Client: What stands out on this face of the ribosomal protein eL31?

Consultant: A phenylalanine in a loop, offering its greasy ring to the binder amid positively charged residues.

Client: Here is the target: MAKPKGERKGKSAINEVVTREYTVNLHKRLHGVGFKKRAPRAIKEIRKFAEKQMGTPDVRVDTRLNKFLWSKGVRNVPFRVRVRLSRRRNDDEDSAHKLFTLVTYVPVASIKGLQTENVDASQE

And the starting design, a helical minibinder: GESIVERIEKLLAELLEVIKMIKKAKDEKEKDELEKIAEKLYWATGDLIMEIEDDPKYDEYEEILKARLERLIKEL

Structure prediction before any mutation:
């Protein structure tokens, strides 16, 4: 048997509760978008990013992130933004989805050199 | 050769001139065409700023140039 199991190293399974911080390159994701559409498009791109990273179609964006992305007007979207993606269980039994992802804004003094990080609640 | 900082400054100067033209234009067709030029200058400028963003040699320049670009776009 030459195939090791890589379960400890990979991304979390789709059913796991997990929290990760990411830096999203909005300049790249918005490239070519007209001035009047940039801020609303930034929210849309962040939703796409979160769904891709966490595997949940149910994505909820915190209002502070929305306020940050709009803070300099519709045209001046920040080049990069630090976000926290939290995949959590949906307690509403009537919901179509067992899991959802909450996207929150992470204010940082400098975004340079920040890497994708797993966030453990015990760290605080 | 022209340094990357000099290239960014040149694009910022061009963007400023286009913004002045937009403010003076009375014809909506001319404004629309000038805004498309401003958009292209914005993306070209931002692309170069992103090239230096990860280079600690340029830390001082990157923030200043970003702030100048943002200030120009506020004028639109």
């Amino acid at each position: 048997m030459a195939k090791p199991k890589g379960e400890r190293k990979g991304k979390s399974a789709i059913n796991e509760v997990v929290t990760r911080e990411y830096t999203v390159n909005l300049h790249k994701r918005l490239h070519g978008v007209g001035f009047k559409k940039r801020a609303p498009r930034a929210i849309k791109e962040i939703r796409k990013f979160a769904e891709k990273q966490m595997g949940t179609p149910d994505v909820r964006v915190d209002t502070r992130l929305n306020k940050f992305l709009w803070s300099k007007g519709v045209r001046n979207v920040p080049f990069r933004v630090r976000v926290r993606l939290s995949r959590r269980r949906n307690d509403d039994e009537d919901s179509a989805h067992k899991l959802f992802t909450l996207v929150t804004y992470v204010p940082v003094a400098s975004i340079k050199g920040l890497q994708t990080e797993n966030v453990d609640a015990s760290q605080e | 050769g022209e340094s990357i900082v000099e290239r960014i400054e040149k694009l910022l100067a061009e963007l400023l001139e286009v913004i002045k033209m937009i403010k003076k234009a009375k014809d909506e067709k001319e404004k629309d065409e000038l805004e498309k030029i401003a958009e292209k200058l914005y993306w070209a400028t931002g692309d170069l700023i992103m090239e230096i963003e990860d280079d600690p040699k340029y830390d001082e320049y990157e923030e200043i140039l970003k702030a100048r670009l943002e200030r120009l776009i506020k004028e639109l």

Consultant: That ring is the target's Phe35; another, Phe79, lies between the binder's second and third helices. All structures here, and all gains or losses in binding, are computed rather than measured.

Client: Is the binder mutation E70T, in the third helix, likely to strengthen binding?

Consultant: No, it probably weakens it. Glu70 forms a salt bridge with the target's Lys72 and a backbone hydrogen bond with its Asn76. Short, uncharged threonine keeps the Asn76 bond but loses Lys72, a plausible cause.

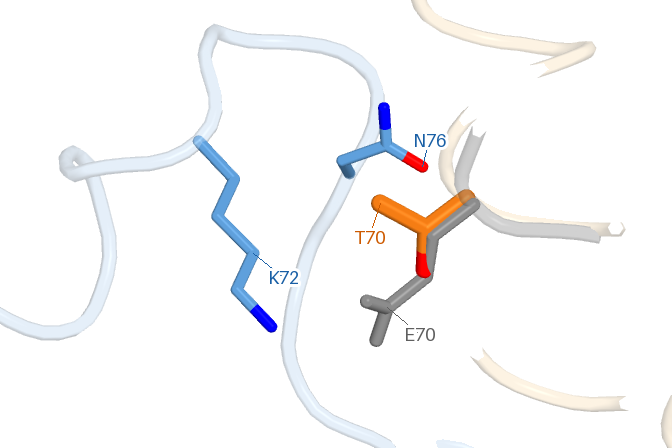
E70T near Lys72 and Asn76, with the old side chain gray, the new one orange and target residues blue. Here and below, any dashes link polar atoms that lie close in one sampled model; the text goes by what most predictions agree on, which may be fewer bonds.

Client: Tell me whether E39F, in the second helix, improves affinity.

Consultant: No, predicted affinity drops sharply. Glu39 lies against the target's Gly34 and Phe35, hydrogen bonding to the Phe35 backbone. A rigid ring may fit this loop poorly, but the variant cannot be placed reliably.

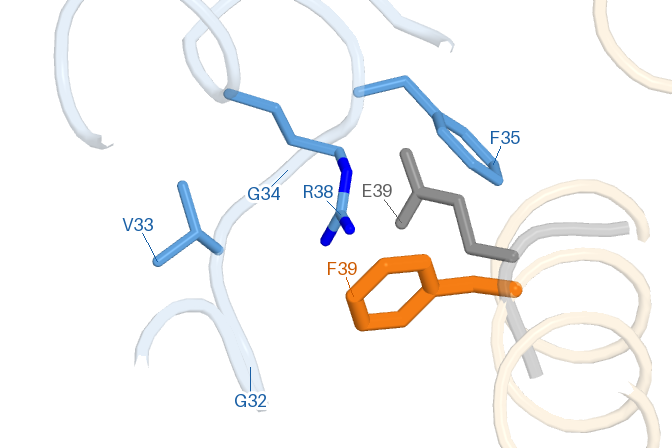
E39F beside the target's Gly34, Phe35 and Arg38.

Client: Does D59E+E70I enhance binding?

Consultant: No, it reduces predicted binding. Asp59's salt bridge to the target's Lys112 fades to a glancing contact with Glu59. Ile70 still touches the target's Lys72 and Asn76 but has no charge to pair. This round cannot separate the two losses.

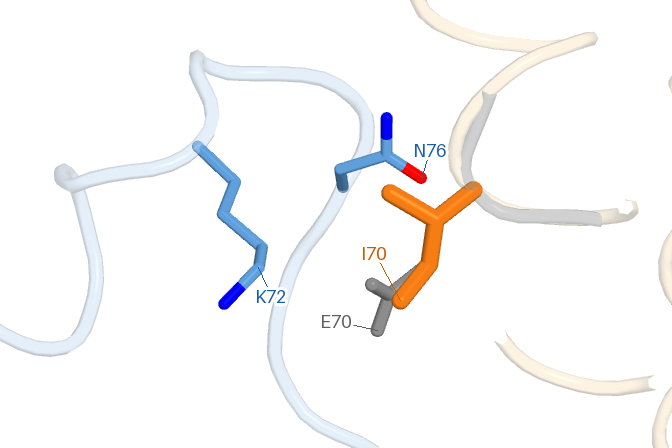
E70I with the target's Lys72 and Asn76.

Client: Is I49K+I73V likely to help?

Consultant: No, binding probably weakens. Lys49 still meets the target's Phe79, though the binder's Lys66 loses that ring. Val73, a carbon smaller than isoleucine, keeps the target's Arg75 and Asn76 but gives up Phe35. Thinner cover of either ring could be responsible.

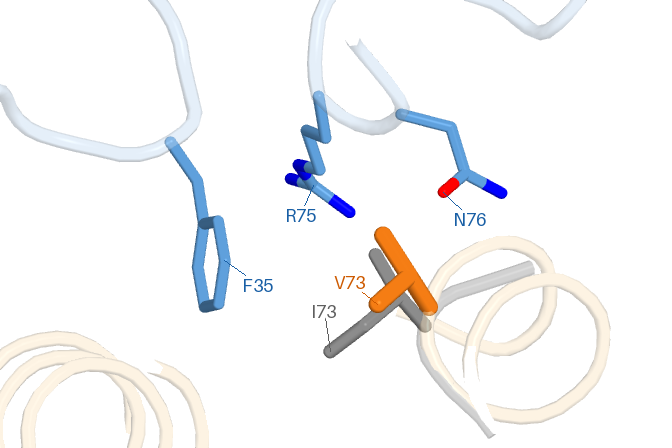
I73V among the target's Phe35, Arg75 and Asn76.

Client: Does D59E alone improve affinity?

Consultant: No, predicted affinity is steady, although the longer side chain again loses the bridge to the target's Lys112. That bridge seems dispensable, which points to E70I as the costly half of the earlier pair.

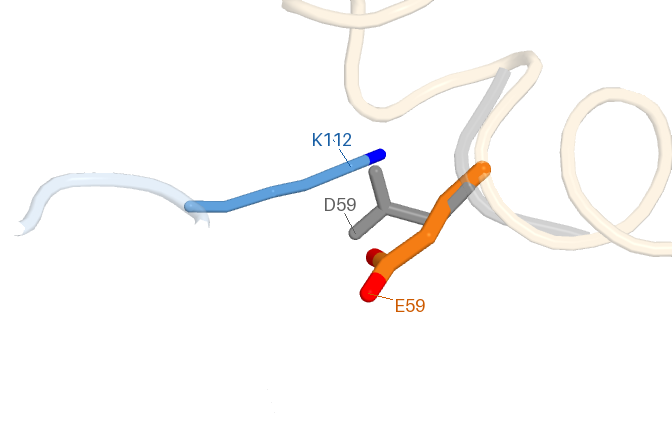
D59E near the target's Lys112.

Client: Does K74E enhance binding?

Consultant: No, modelled binding is essentially unaltered. Either side chain only grazes the target's Asn76 from the third helix, so the reversed charge apparently has little to act on.

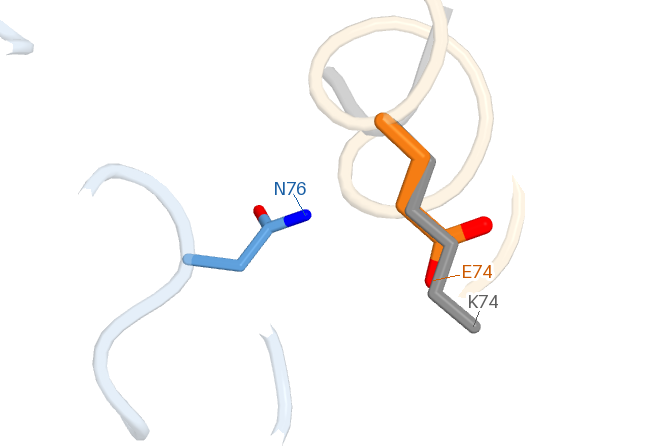
K74E beside the target's Asn76.

Client: Is K66E+E70G likely to strengthen binding?

Consultant: No, it probably weakens it. The pair replaces the lysine resting on the target's Phe79 and removes the acid paired with its Lys72; glycine also tends to loosen helices. No dependable bound arrangement emerges, so blame stays unassigned.

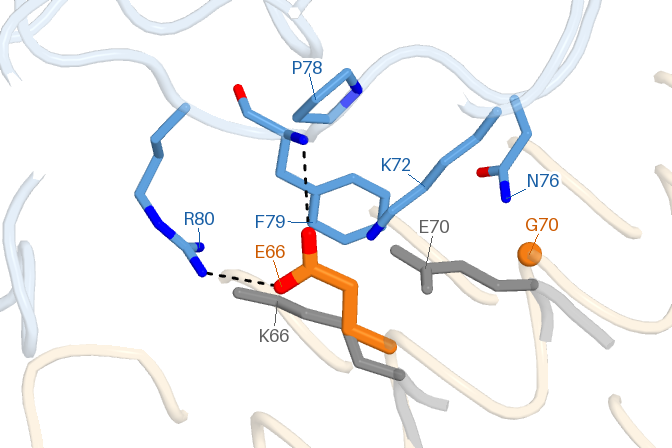
K66E and E70G with the target's Lys72, Asn76 and Phe79.

Client: Tell me whether E39R+I49V improves affinity.

Consultant: Yes, predicted affinity improves, making this the best design so far. Arg39 lies along the target's Gly34 and Phe35 without glutamate's hydrogen bond, and Val49 retains Phe79. The binder's Trp43 and Asp47 gain backbone hydrogen bonds with the target's His27, while Trp43 loses Leu30. The second helix may sit better, but neither mutation can take sole credit. Both carry forward.

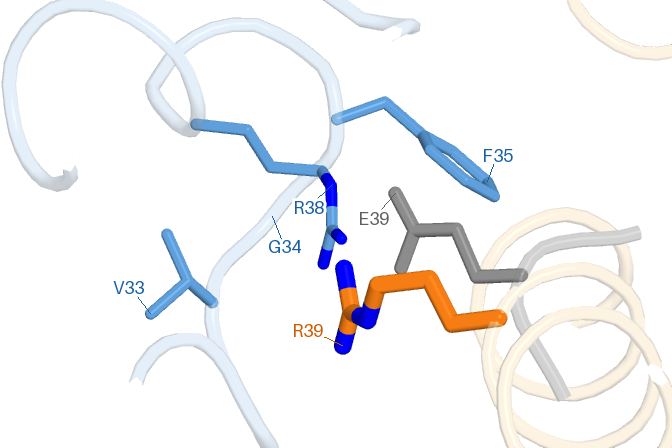
E39R alongside the target's Gly34, Phe35 and Arg38.

Client: Does P56A enhance binding?

Consultant: No, it greatly reduces predicted binding, and the variant's placement is uncertain. Pro56 has no lasting target contact, so contacts do not explain this. Its rigidity may shape the loop joining the second and third helices.

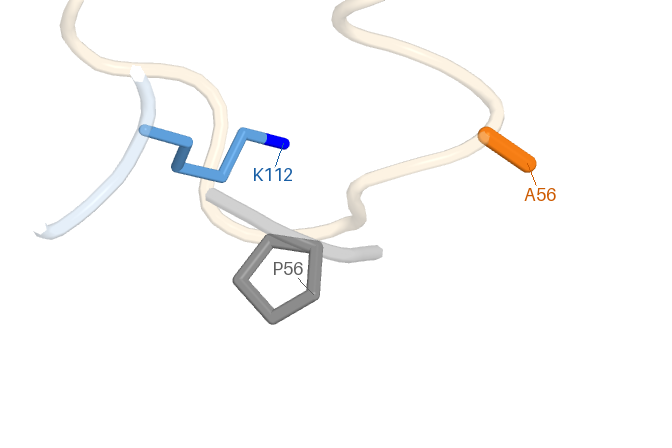
P56A, overlaid on the earlier design's pose, with the target's Lys112.

Client: Is L69A likely to strengthen binding?

Consultant: No, it probably weakens it. Leu69 only brushes the target's Phe79 at this stage, and alanine loses even that. The binder's Tyr42 also slips off the target's Arg38, so leucine's bulk may help position the helices.

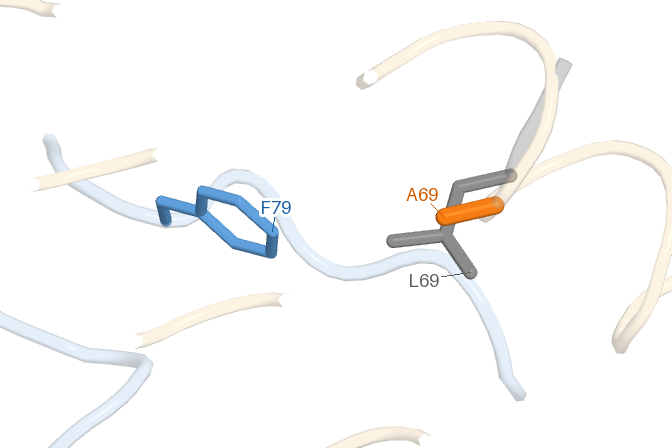
L69A near the target's Phe79.

Client: Would Y42F+D47N improve affinity?

Consultant: No, predicted affinity drops. Phe42 keeps the target's Phe35 and Arg38 and adds His27, but Asn47 loses the backbone hydrogen bond Asp47 makes with His27. Two polar links to the target's Lys112 also go. The missing hydroxyl, the missing charge or both could matter.

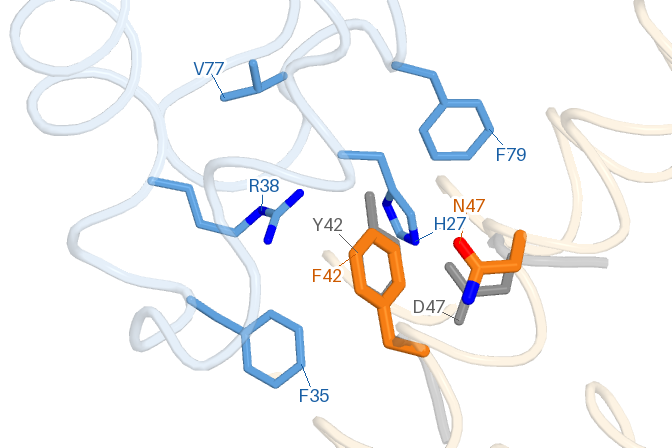
Y42F and D47N with the target's His27, Phe35 and Arg38.

Client: Does W43Y enhance binding?

Consultant: Yes, it greatly enhances predicted binding and joins the best design so far. Trp43, in the second helix, contacts the target's His27 and His31. Tyrosine keeps those, adds Leu30, Gly32 and Arg38, and hydrogen bonds to Arg38 and the backbones of Leu30 and Val33. The binder's Tyr42 and Asp47 gain hydrogen bonds to Arg38 and His31, respectively. A slimmer ring with a polar tip seems to suit this pocket lined with backbone groups.

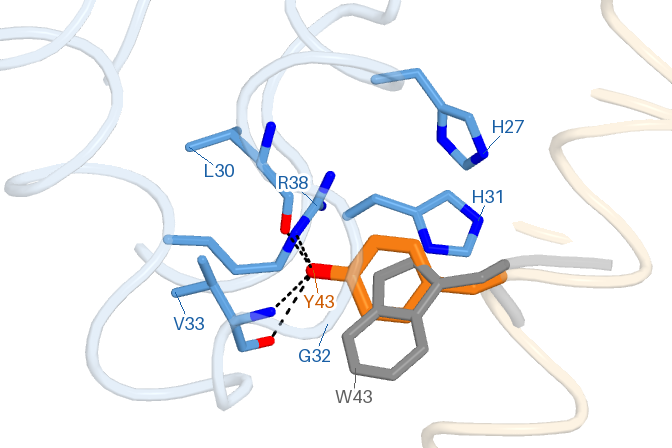
W43Y among the target's His27, Leu30, His31, Gly32, Val33 and Arg38.

Client: Is K66W+I73E likely to strengthen binding?

Consultant: No, it probably weakens it severely. It puts a bulky ring where Lys66 meets the target's Phe79, and a charge where Ile73 covers its Phe35. Either could be disruptive, but there is no trustworthy complex to inspect.

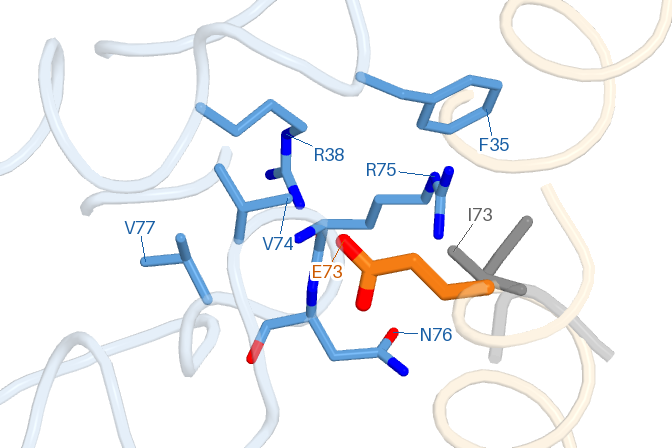
I73E, overlaid on the earlier design's pose, near the target's Phe35, Arg75 and Asn76.

Client: Tell me whether E53I improves affinity.

Consultant: Yes, predicted affinity improves, and the best design so far takes it on. Glu53, late in the second helix, forms a salt bridge with the target's Arg80. Isoleucine instead nestles against that arginine and makes a backbone hydrogen bond with Lys112, while the binder's Leu69 settles onto Phe79. Nonpolar contact appears to be worth more here than the charge pair.

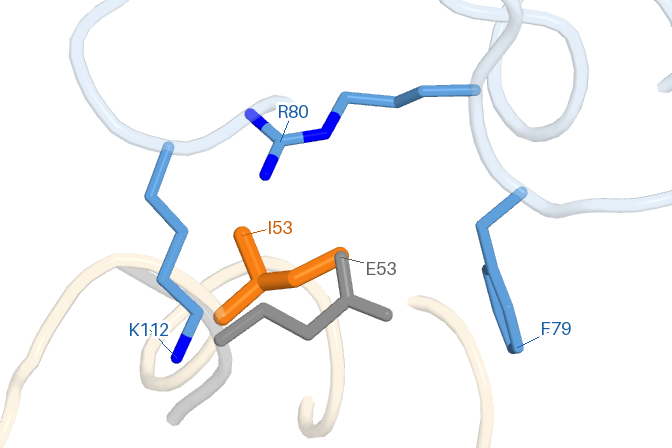
E53I with the target's Phe79, Arg80 and Lys112.

Client: Does R39D enhance binding?

Consultant: No, it strongly reduces predicted binding, despite a new salt bridge to the target's Arg38 and a hydrogen bond to its Phe35 backbone. Aspartate loses the Gly34 contact that arginine and glutamate both make, and the binder's Asp47 loses its bond to His31. Length and flexibility may count for more than charge.

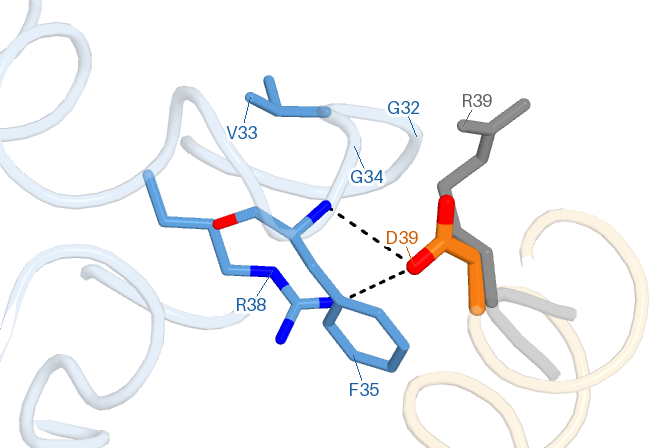
R39D beside the target's Gly34, Phe35 and Arg38.

Client: Is L76I, at the binder's tip, likely to strengthen binding?

Consultant: No, it is probably neutral, so leucine stays. Isoleucine gives up the contact and backbone hydrogen bond with the target's Arg75 but still touches Phe35, which may be what matters.

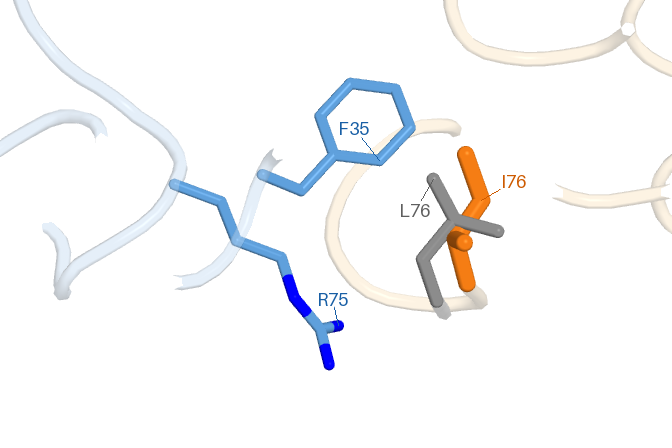
L76I near the target's Phe35 and Arg75.

Client: Would K66A improve affinity?

Consultant: No, predicted affinity falls steeply. Lys66 lies against the target's Phe79, which alanine cannot reach, and the backbone hydrogen bonds from the binder's Ile53 and Glu70 disappear too. Lysine's long chain plausibly covers the ring and steadies its surroundings.

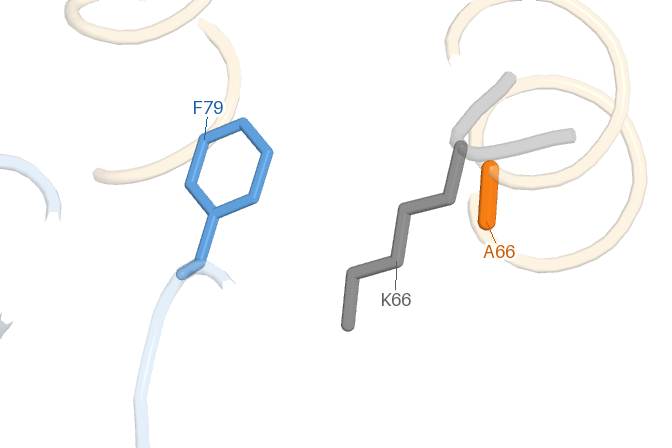
K66A beside the target's Phe79.

Client: Which design comes out best overall?

Consultant: The one carrying E39R+W43Y+I49V+E53I, predicted to bind far better than the start, with a confidently modelled interface: GESIVERIEKLLAELLEVIKMIKKAKDEKEKDELEKIARKLYYATGDLVMEIIDDPKYDEYEEILKARLERLIKEL

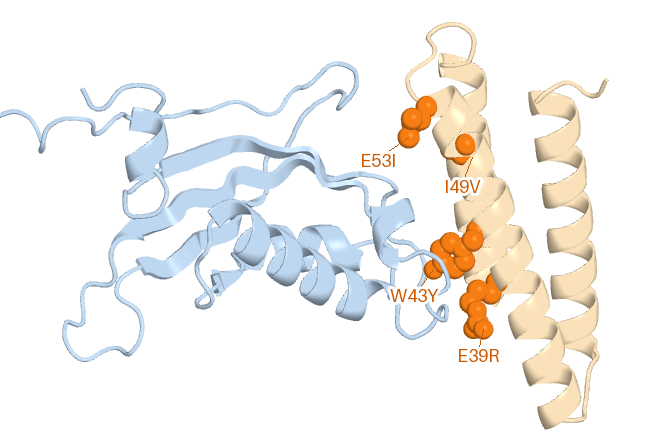
The final complex, with the target pale blue, the binder pale orange and side chains differing from the start as orange spheres.

Client: So what does this target want from a binder?

Consultant: The predictions favor cover for both target phenylalanines: the binder's Arg39, Tyr42, Ile73 and Leu76 around Phe35, and its Val49, Met50, Lys66 and Leu69 around Phe79. They favor tyrosine at binder position 43, bonding into the target's Leu30 to Arg38 stretch, with Asp47 facing the histidines. Position 39 seems to need a long, flexible side chain, 53 does better with isoleucine than glutamate, and 70 prefers an acid that reaches the target's Lys72.

Binder positions 59, 74 and 76 tolerate the swaps tried. The predictions argue against phenylalanine or aspartate at 39, alanine at 66 or 69, and disturbing Pro56. Nor should a salt bridge be chased for its own sake: here, close fit often appears to matter more.